# Variants of an antibody Fv against nitrogen regulatory protein P-II

Target, nitrogen regulatory protein P-II from Bacillota: MQVLFLVLHKVEKLDDLLVVLQNNGITGGTIIESKGMINTLKSNNNFIIESLKIFLEDPREASKTLFFILEKEKVEIARKVIDEALGGINNPNTGIMFGFDLAFVDGLNN

Starting Fv (VH and VL, each numbered sequentially along its chain): VH: QVQLVQSGAEVKKPGASVKVSCKASGYTFTSLLIHWVRQAPGQGLEWMGWIDIYYGNTNYAQKVQGRVTMTADTSTSTAYMDLRSLRSDDTAVYYCARNEPYVGIAVWGQGTTVTVSS VL: DIVMTQTPLSLSVTPGQPASISCKSSQSLQVSETFNLLYWYLQKPGQPPQLLIYEASKRASGVPDRFSGSGSGTDFTLKISRVEAEDVGIYYCMQHRQSPQTFGQGTKVEIK

All structures and outcomes below were predicted rather than measured, and real binding may differ.

## 1. VH Y102I

In the starting Fv, the first incumbent, VH Y102 of CDR-H3 rested against target helix residues I77, K80 and V81, and its backbone hydrogen-bonded to target N24. Y102I was predicted to be about equivalent to the incumbent and was not kept. Isoleucine preserved the backbone bond but lost the packing. The contacts did not explain why that loss was tolerated.

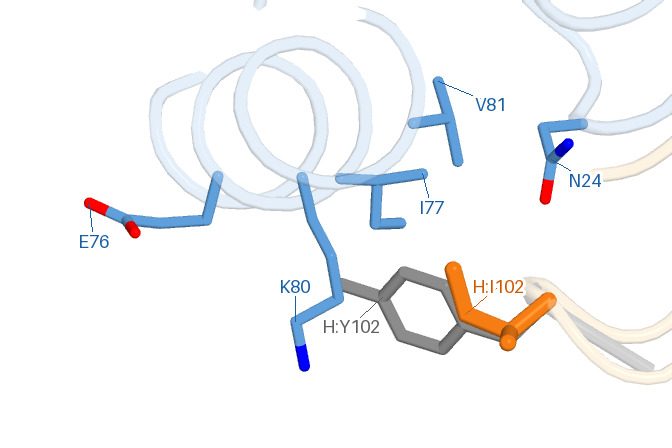
VH Y102I beside target N24, E76, I77, K80 and V81, with the old side chain gray, the new one orange and target residues blue. Only one of the repeated predictions is pictured each time, with dashes for its possible hydrogen bonds; a bond that most other predictions lack is treated as absent in the text.

## 2. VL K58R

VL K58, in CDR-L2, only grazed target E84. The K58R variant was computed to bind about as tightly as the incumbent, which stayed in place. Arginine made no lasting contact with the target, suggesting that this position was too peripheral for either positive side chain to pair firmly with the glutamate.

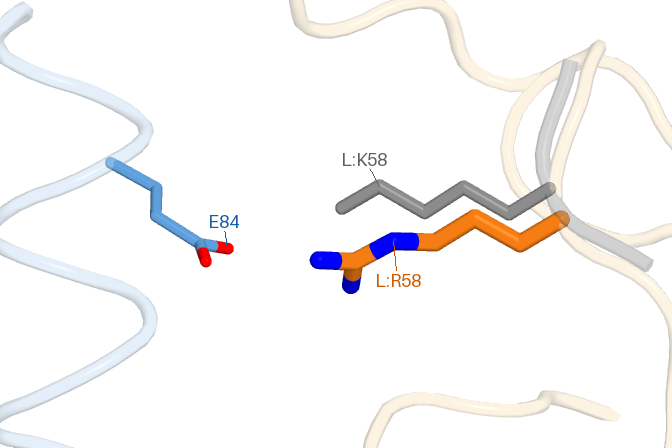
VL K58R with target E84.

## 3. VL H96T

VL H96, in CDR-L3, lay against target helix residue N23 and hydrogen-bonded to it through the backbone. Introducing H96T improved predicted binding, and this design became the incumbent. Threonine retained the backbone bond and exchanged the ring's packing for a side-chain hydrogen bond to N23. Its short, hydroxyl-bearing side chain probably suited the asparagine amide better than a ring did.

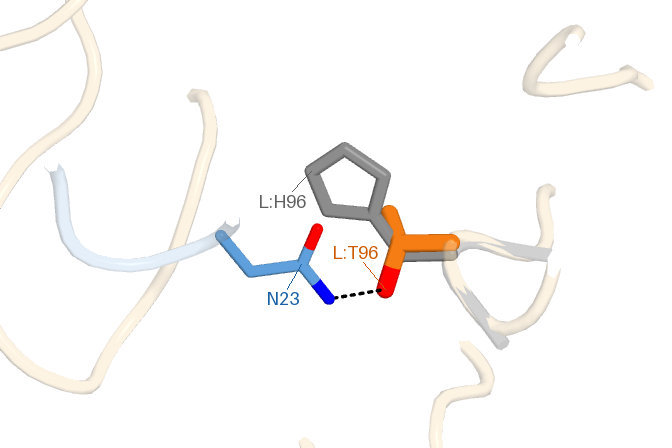
VL H96T with target N23.

## 4. VL V31Y

VL V31, in CDR-L1, fitted against target D16, V20 and A85, with a backbone hydrogen bond to target K13. The V31Y variant was expected to bind less avidly than the incumbent and was discarded.

Tyrosine still touched V20 and A85 but lost K13 and D16. Nearby, VL S32 lost its bond to the target E84 backbone, and VL F35 parted from target V20 and A85. The large ring probably displaced CDR-L1, outweighing new packing of VH L33 with target T27 and of VH Y54 with target M1 and L108.

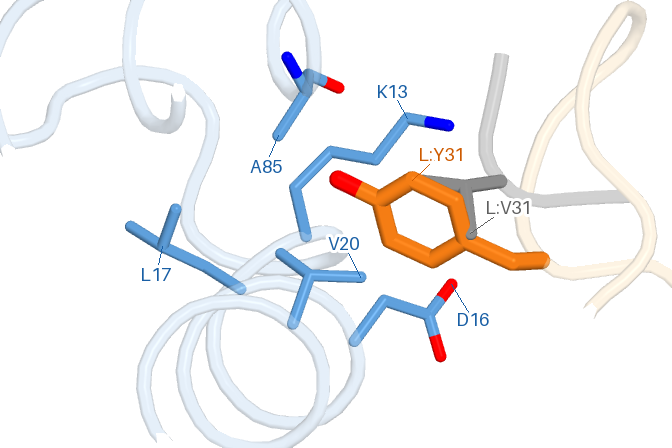
VL V31Y among target K13, D16, L17, V20 and A85.

## 5. VH L33F

VH L33, in CDR-H1, contacted G25 in a target loop. Relative to the incumbent, L33F did not appreciably alter the modelled association, so leucine remained. Phenylalanine reached both G25 and T27 of the target, and VL L37 met target V20. However, T27 lost its packing with VH W50 and its hydrogen bond with VH N57, so gains and losses may have cancelled.

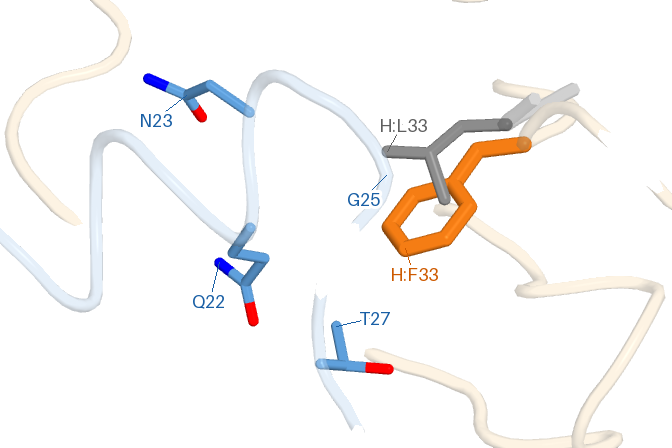
VH L33F near target Q22, N23, G25 and T27.

## 6. VH P101L

VH P101, in CDR-H3, sat against target I77. P101L and the incumbent were roughly equivalent in predicted binding, and the replacement was not adopted. Leucine covered target E73 as well as I77, while VH Y55 gained packing with target I26 and VH Y102 a hydrogen bond to target E84. Leucine apparently took over proline's nonpolar role, with no net benefit from the additions.

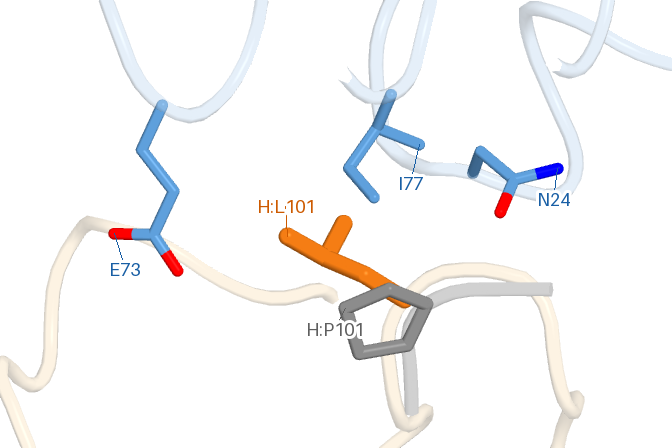
VH P101L near target N24, E73 and I77.

## 7. VH L32H

VH L32, in CDR-H1, had no persistent contact with the target. The L32H variant was predicted to bind more tightly than the incumbent and succeeded it, carrying VL H96T along. Histidine made no persistent contact either, so the contacts did not explain the gain. An indirect effect on the shape of the loop was one possibility.

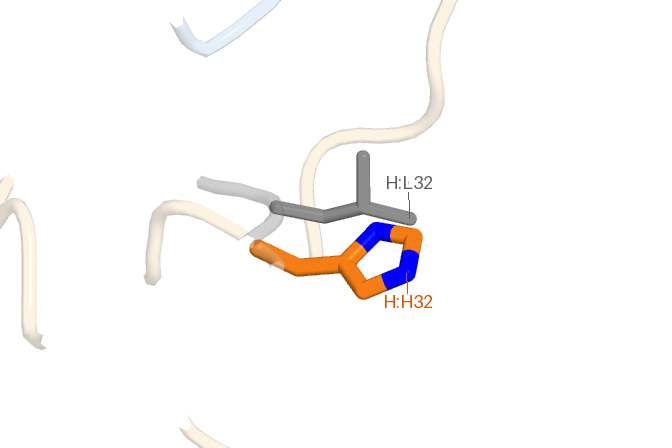
VH L32H, with no target residue close enough to be drawn.

## 8. VL S32A

VL S32, in CDR-L1, hydrogen-bonded to the backbone of target E84. Introduced into the incumbent, S32A was neutral for computed binding and was not retained.

Alanine, which lacks the hydroxyl, instead touched target A85 and formed a backbone bond to target D16. VH S31 gained a hydrogen bond to target E71, and VH Y54 met target M1 and E71. Meanwhile VH Y102 lost target V81, and VL V31 lost target K13 and A85. These shifts seemed to balance.

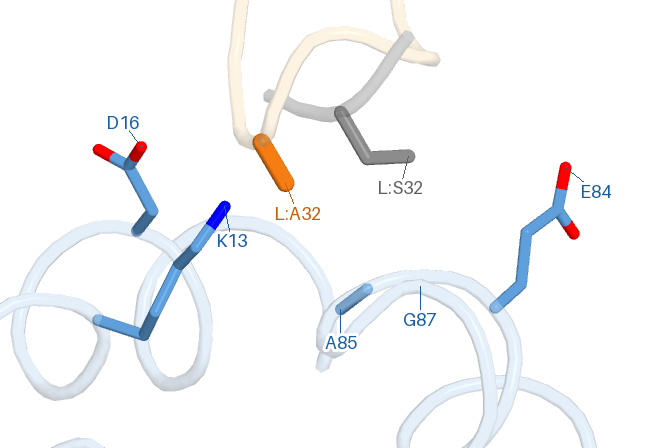
VL S32A among target K13, D16, E84, A85 and G87.

## 9. VH Y54F

VH Y54, in CDR-H2, brushed target M1, E71 and L108. The Y54F variant was expected to bind about as well as the incumbent, which was left unchanged. Without the hydroxyl, the ring settled more closely on those residues, and VH S31 hydrogen-bonded to E71. Any benefit may have been offset as VH Y102 withdrew from target V81, and VL V31 from target K13 and A85.

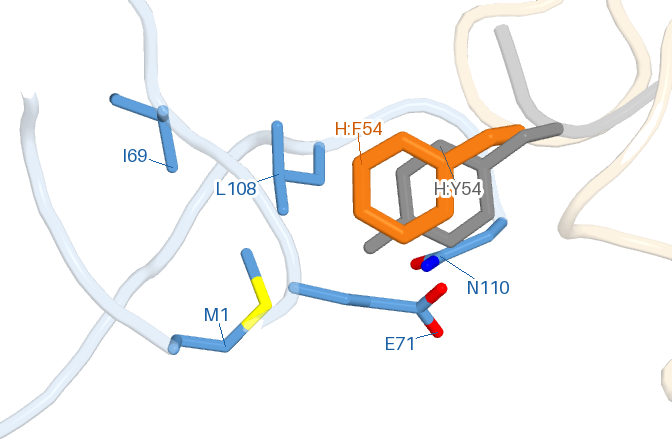
VH Y54F among target M1, I69, E71, L108 and N110.

## 10. VH P101G

This design placed glycine at VH P101, whose ring lay against target I77. Relative to the incumbent, P101G weakened the predicted association, and proline was kept.

Glycine only skimmed target N24 and I77, and neighbouring VH Y102 lost both its backbone bond to N24 and its packing with I77. VL K58 also approached the like charge of target K80, although VH S31 gained a bond to target E71. Since leucine had been tolerated, the likely cause was the absence of a nonpolar side chain, together with a more flexible CDR-H3.

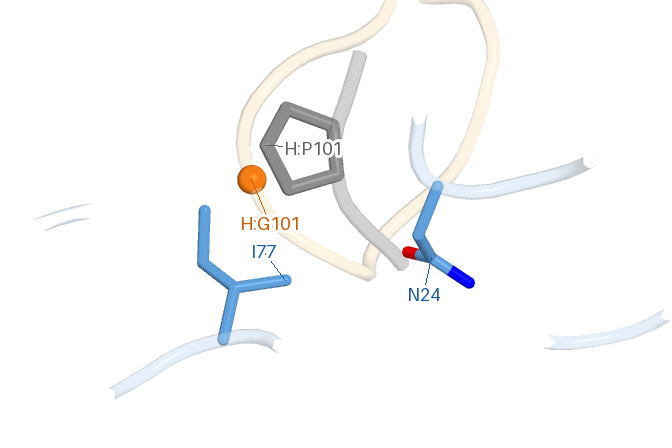
VH P101G with target N24 and I77.

## 11. VH Y102V

Valine replaced VH Y102, which spanned target I77, K80 and V81 and bonded through its backbone to target N24. The Y102V variant was computed to bind less tightly than the incumbent and was dropped. Only the backbone bond survived. Isoleucine had lost the same packing without an evident penalty, so the contacts alone did not explain the difference. Valine's smaller size or the changed incumbent may have mattered.

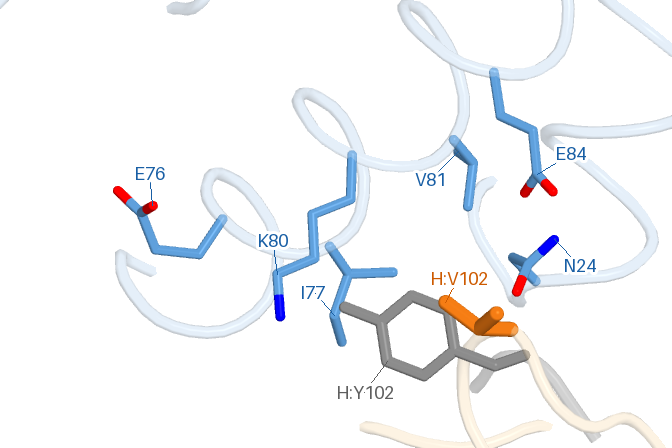
VH Y102V beside target N24, E76, I77, K80, V81 and E84.

## 12. VH S31N

In the incumbent, VH S31 of CDR-H1 made only glancing contact with target E71 and K74. Introducing S31N was a neutral change for predicted binding, and serine stayed. Asparagine touched the same residues and target E73 just as lightly, which suggested that neither small polar side chain contributed much here.

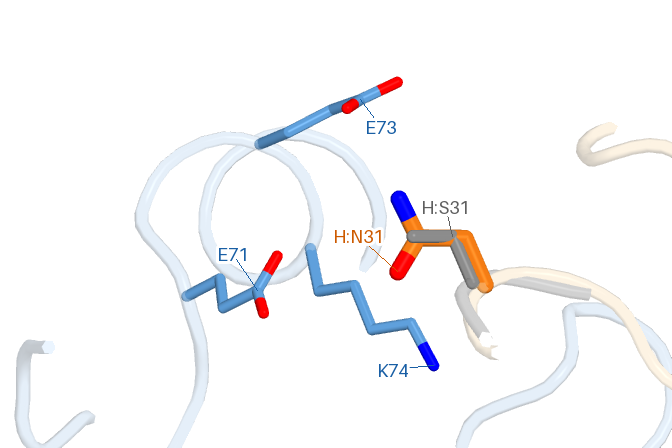
VH S31N near target E71, E73 and K74.

## 13. VH G56A

VH G56, in CDR-H2, did not consistently touch the target. The G56A variant was expected to bind about as avidly as the incumbent and was not carried forward. Alanine formed no stable contact either. The loop apparently had room for a methyl group but gained nothing from it.

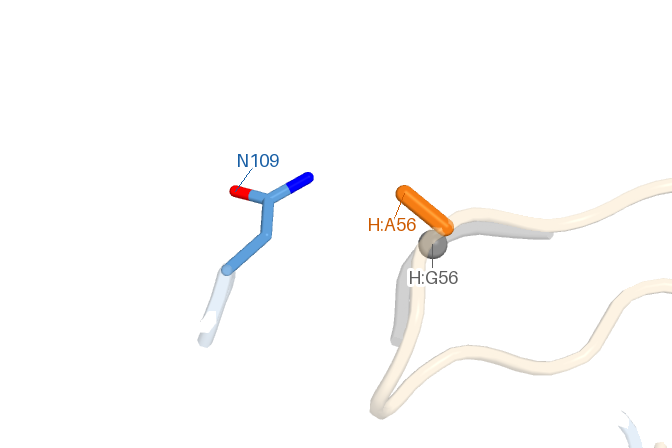
VH G56A with target N109.

## 14. VL V31I

Isoleucine replaced VL V31, which nestled against target D16, V20 and A85 and made a backbone bond to target K13. V31I left the modelled association essentially unaltered, and the incumbent stood. Isoleucine reproduced all of valine's contacts. Unlike tyrosine, this modestly larger, similarly branched side chain seemed to fit without disturbing CDR-L1.

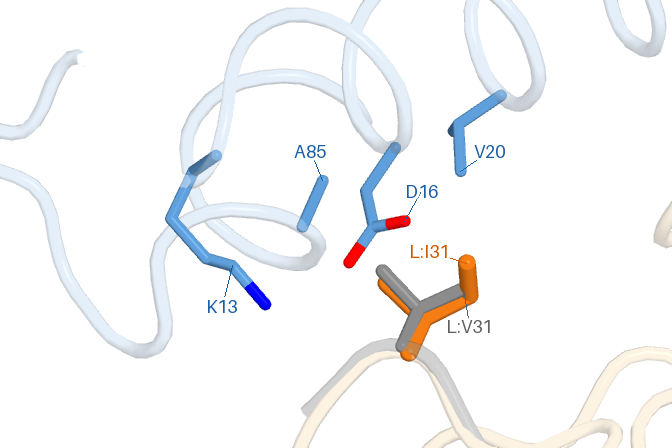
VL V31I among target K13, D16, V20 and A85.

## 15. VH Y55N

VH Y55, in CDR-H2, lay over target G28 and hydrogen-bonded to the backbone of target I69. Against the incumbent, Y55N gave stronger predicted binding, and this design took its place.

Asparagine gave up the tyrosine's contacts and hydrogen-bonded to target T27, while VH N57 gained a bond to the T27 backbone. The smaller amide probably let CDR-H2 form a closer polar network around this loop threonine, which offered both hydroxyl and backbone partners.

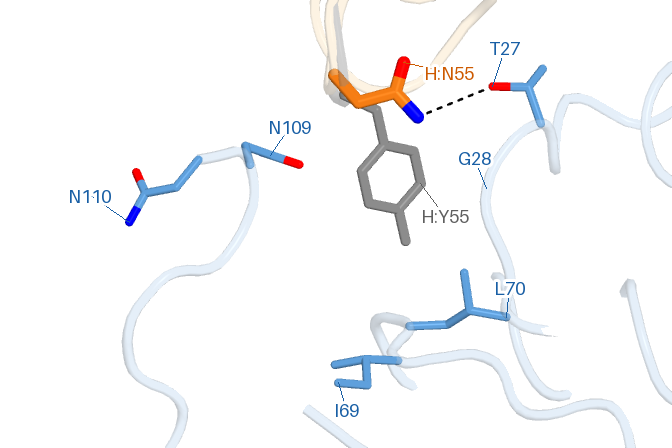
VH Y55N among target T27, G28, I69, L70, N109 and N110.

## 16. VL F35R

VL F35, in CDR-L1, covered target V20, E84 and A85. The F35R variant was predicted to bind less tightly than the incumbent and was set aside.

Arginine leaned on E84 alone and formed no salt bridge with it. VL V31 lost target K13 and A85, and VL S32 lost its bond to the E84 backbone, although VH Y54 gained packing with target E71. The nonpolar patch formed by V20 and A85 probably suited a ring better than a charged group, and that packing may have steadied the rest of CDR-L1.

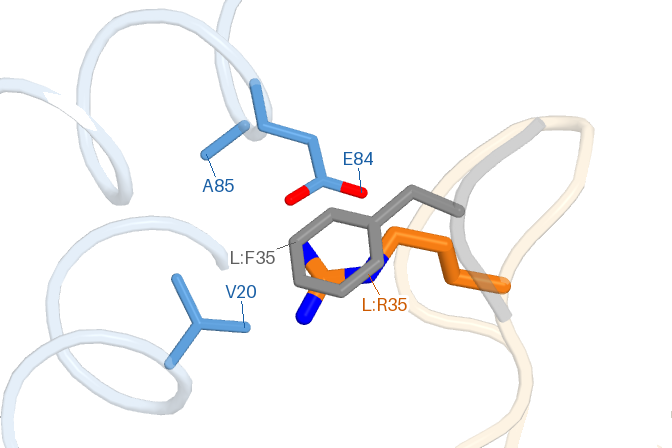
VL F35R beside target V20, E84 and A85.

## 17. VL T96Y

VL T96, carried since design 3, hydrogen-bonded to target N23 through both backbone and side chain. Introducing T96Y was a setback for computed binding, so the incumbent kept threonine.

Tyrosine held the backbone bond but, like histidine, offered N23 packing in place of a side-chain bond. VL V31 also lost its bond to target K13, and the separation of VL E55 from the like charge of target E84 evidently did not compensate. Both rings thus fared worse than threonine, suggesting a preference for a compact hydrogen-bonding partner.

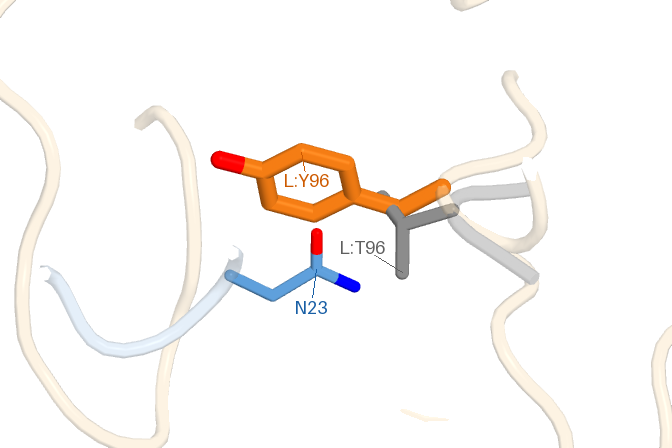
VL T96Y with target N23.

## The best design and what the predictions favored

The best design was design 15, which combined VH L32H/Y55N with VL H96T. It was predicted to bind far better than the starting Fv, and its interface was modelled with confidence.

Final sequence: VH: QVQLVQSGAEVKKPGASVKVSCKASGYTFTSHLIHWVRQAPGQGLEWMGWIDIYNGNTNYAQKVQGRVTMTADTSTSTAYMDLRSLRSDDTAVYYCARNEPYVGIAVWGQGTTVTVSS VL: DIVMTQTPLSLSVTPGQPASISCKSSQSLQVSETFNLLYWYLQKPGQPPQLLIYEASKRASGVPDRFSGSGSGTDFTLKISRVEAEDVGIYYCMQTRQSPQTFGQGTKVEIK

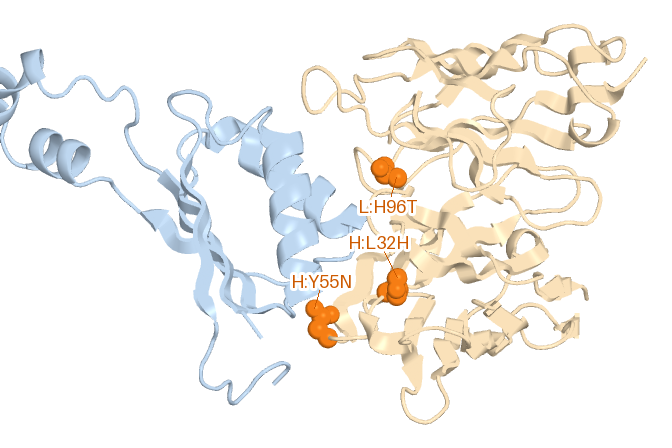
The whole final complex, with the target pale blue, the binder pale orange and side chains that differ from the start as orange spheres.

The predictions favored compact polar side chains around target N23 and T27. VL T96 and VH N99 hydrogen-bonded to N23, while VH D52, N55 and N57 bonded to T27, flanked by packing from VH L33 and W50. At VL 96 and VH 55, a short hydrogen-bonding residue outperformed an aromatic one. Histidine was also preferred to leucine at VH 32, for no reason visible in the contacts.

Along the target helices, the predictions favored well-fitted nonpolar contact. Target V20 and A85 were best served by valine or isoleucine at VL 31 and phenylalanine at VL 35. Target I77, K80 and V81 were covered by proline or leucine at VH 101 together with tyrosine at VH 102, where isoleucine was tolerated in the starting Fv. VL R97 formed a salt bridge with target D16, although its contribution was not tested.

The replacements to avoid, by these predictions, were a bulky ring at VL 31 or VL 96, arginine at VL 35, glycine at VH 101 and valine at VH 102. Conservative changes at the rim, at VH 31, 54 and 56 or VL 58, made little difference to expected binding.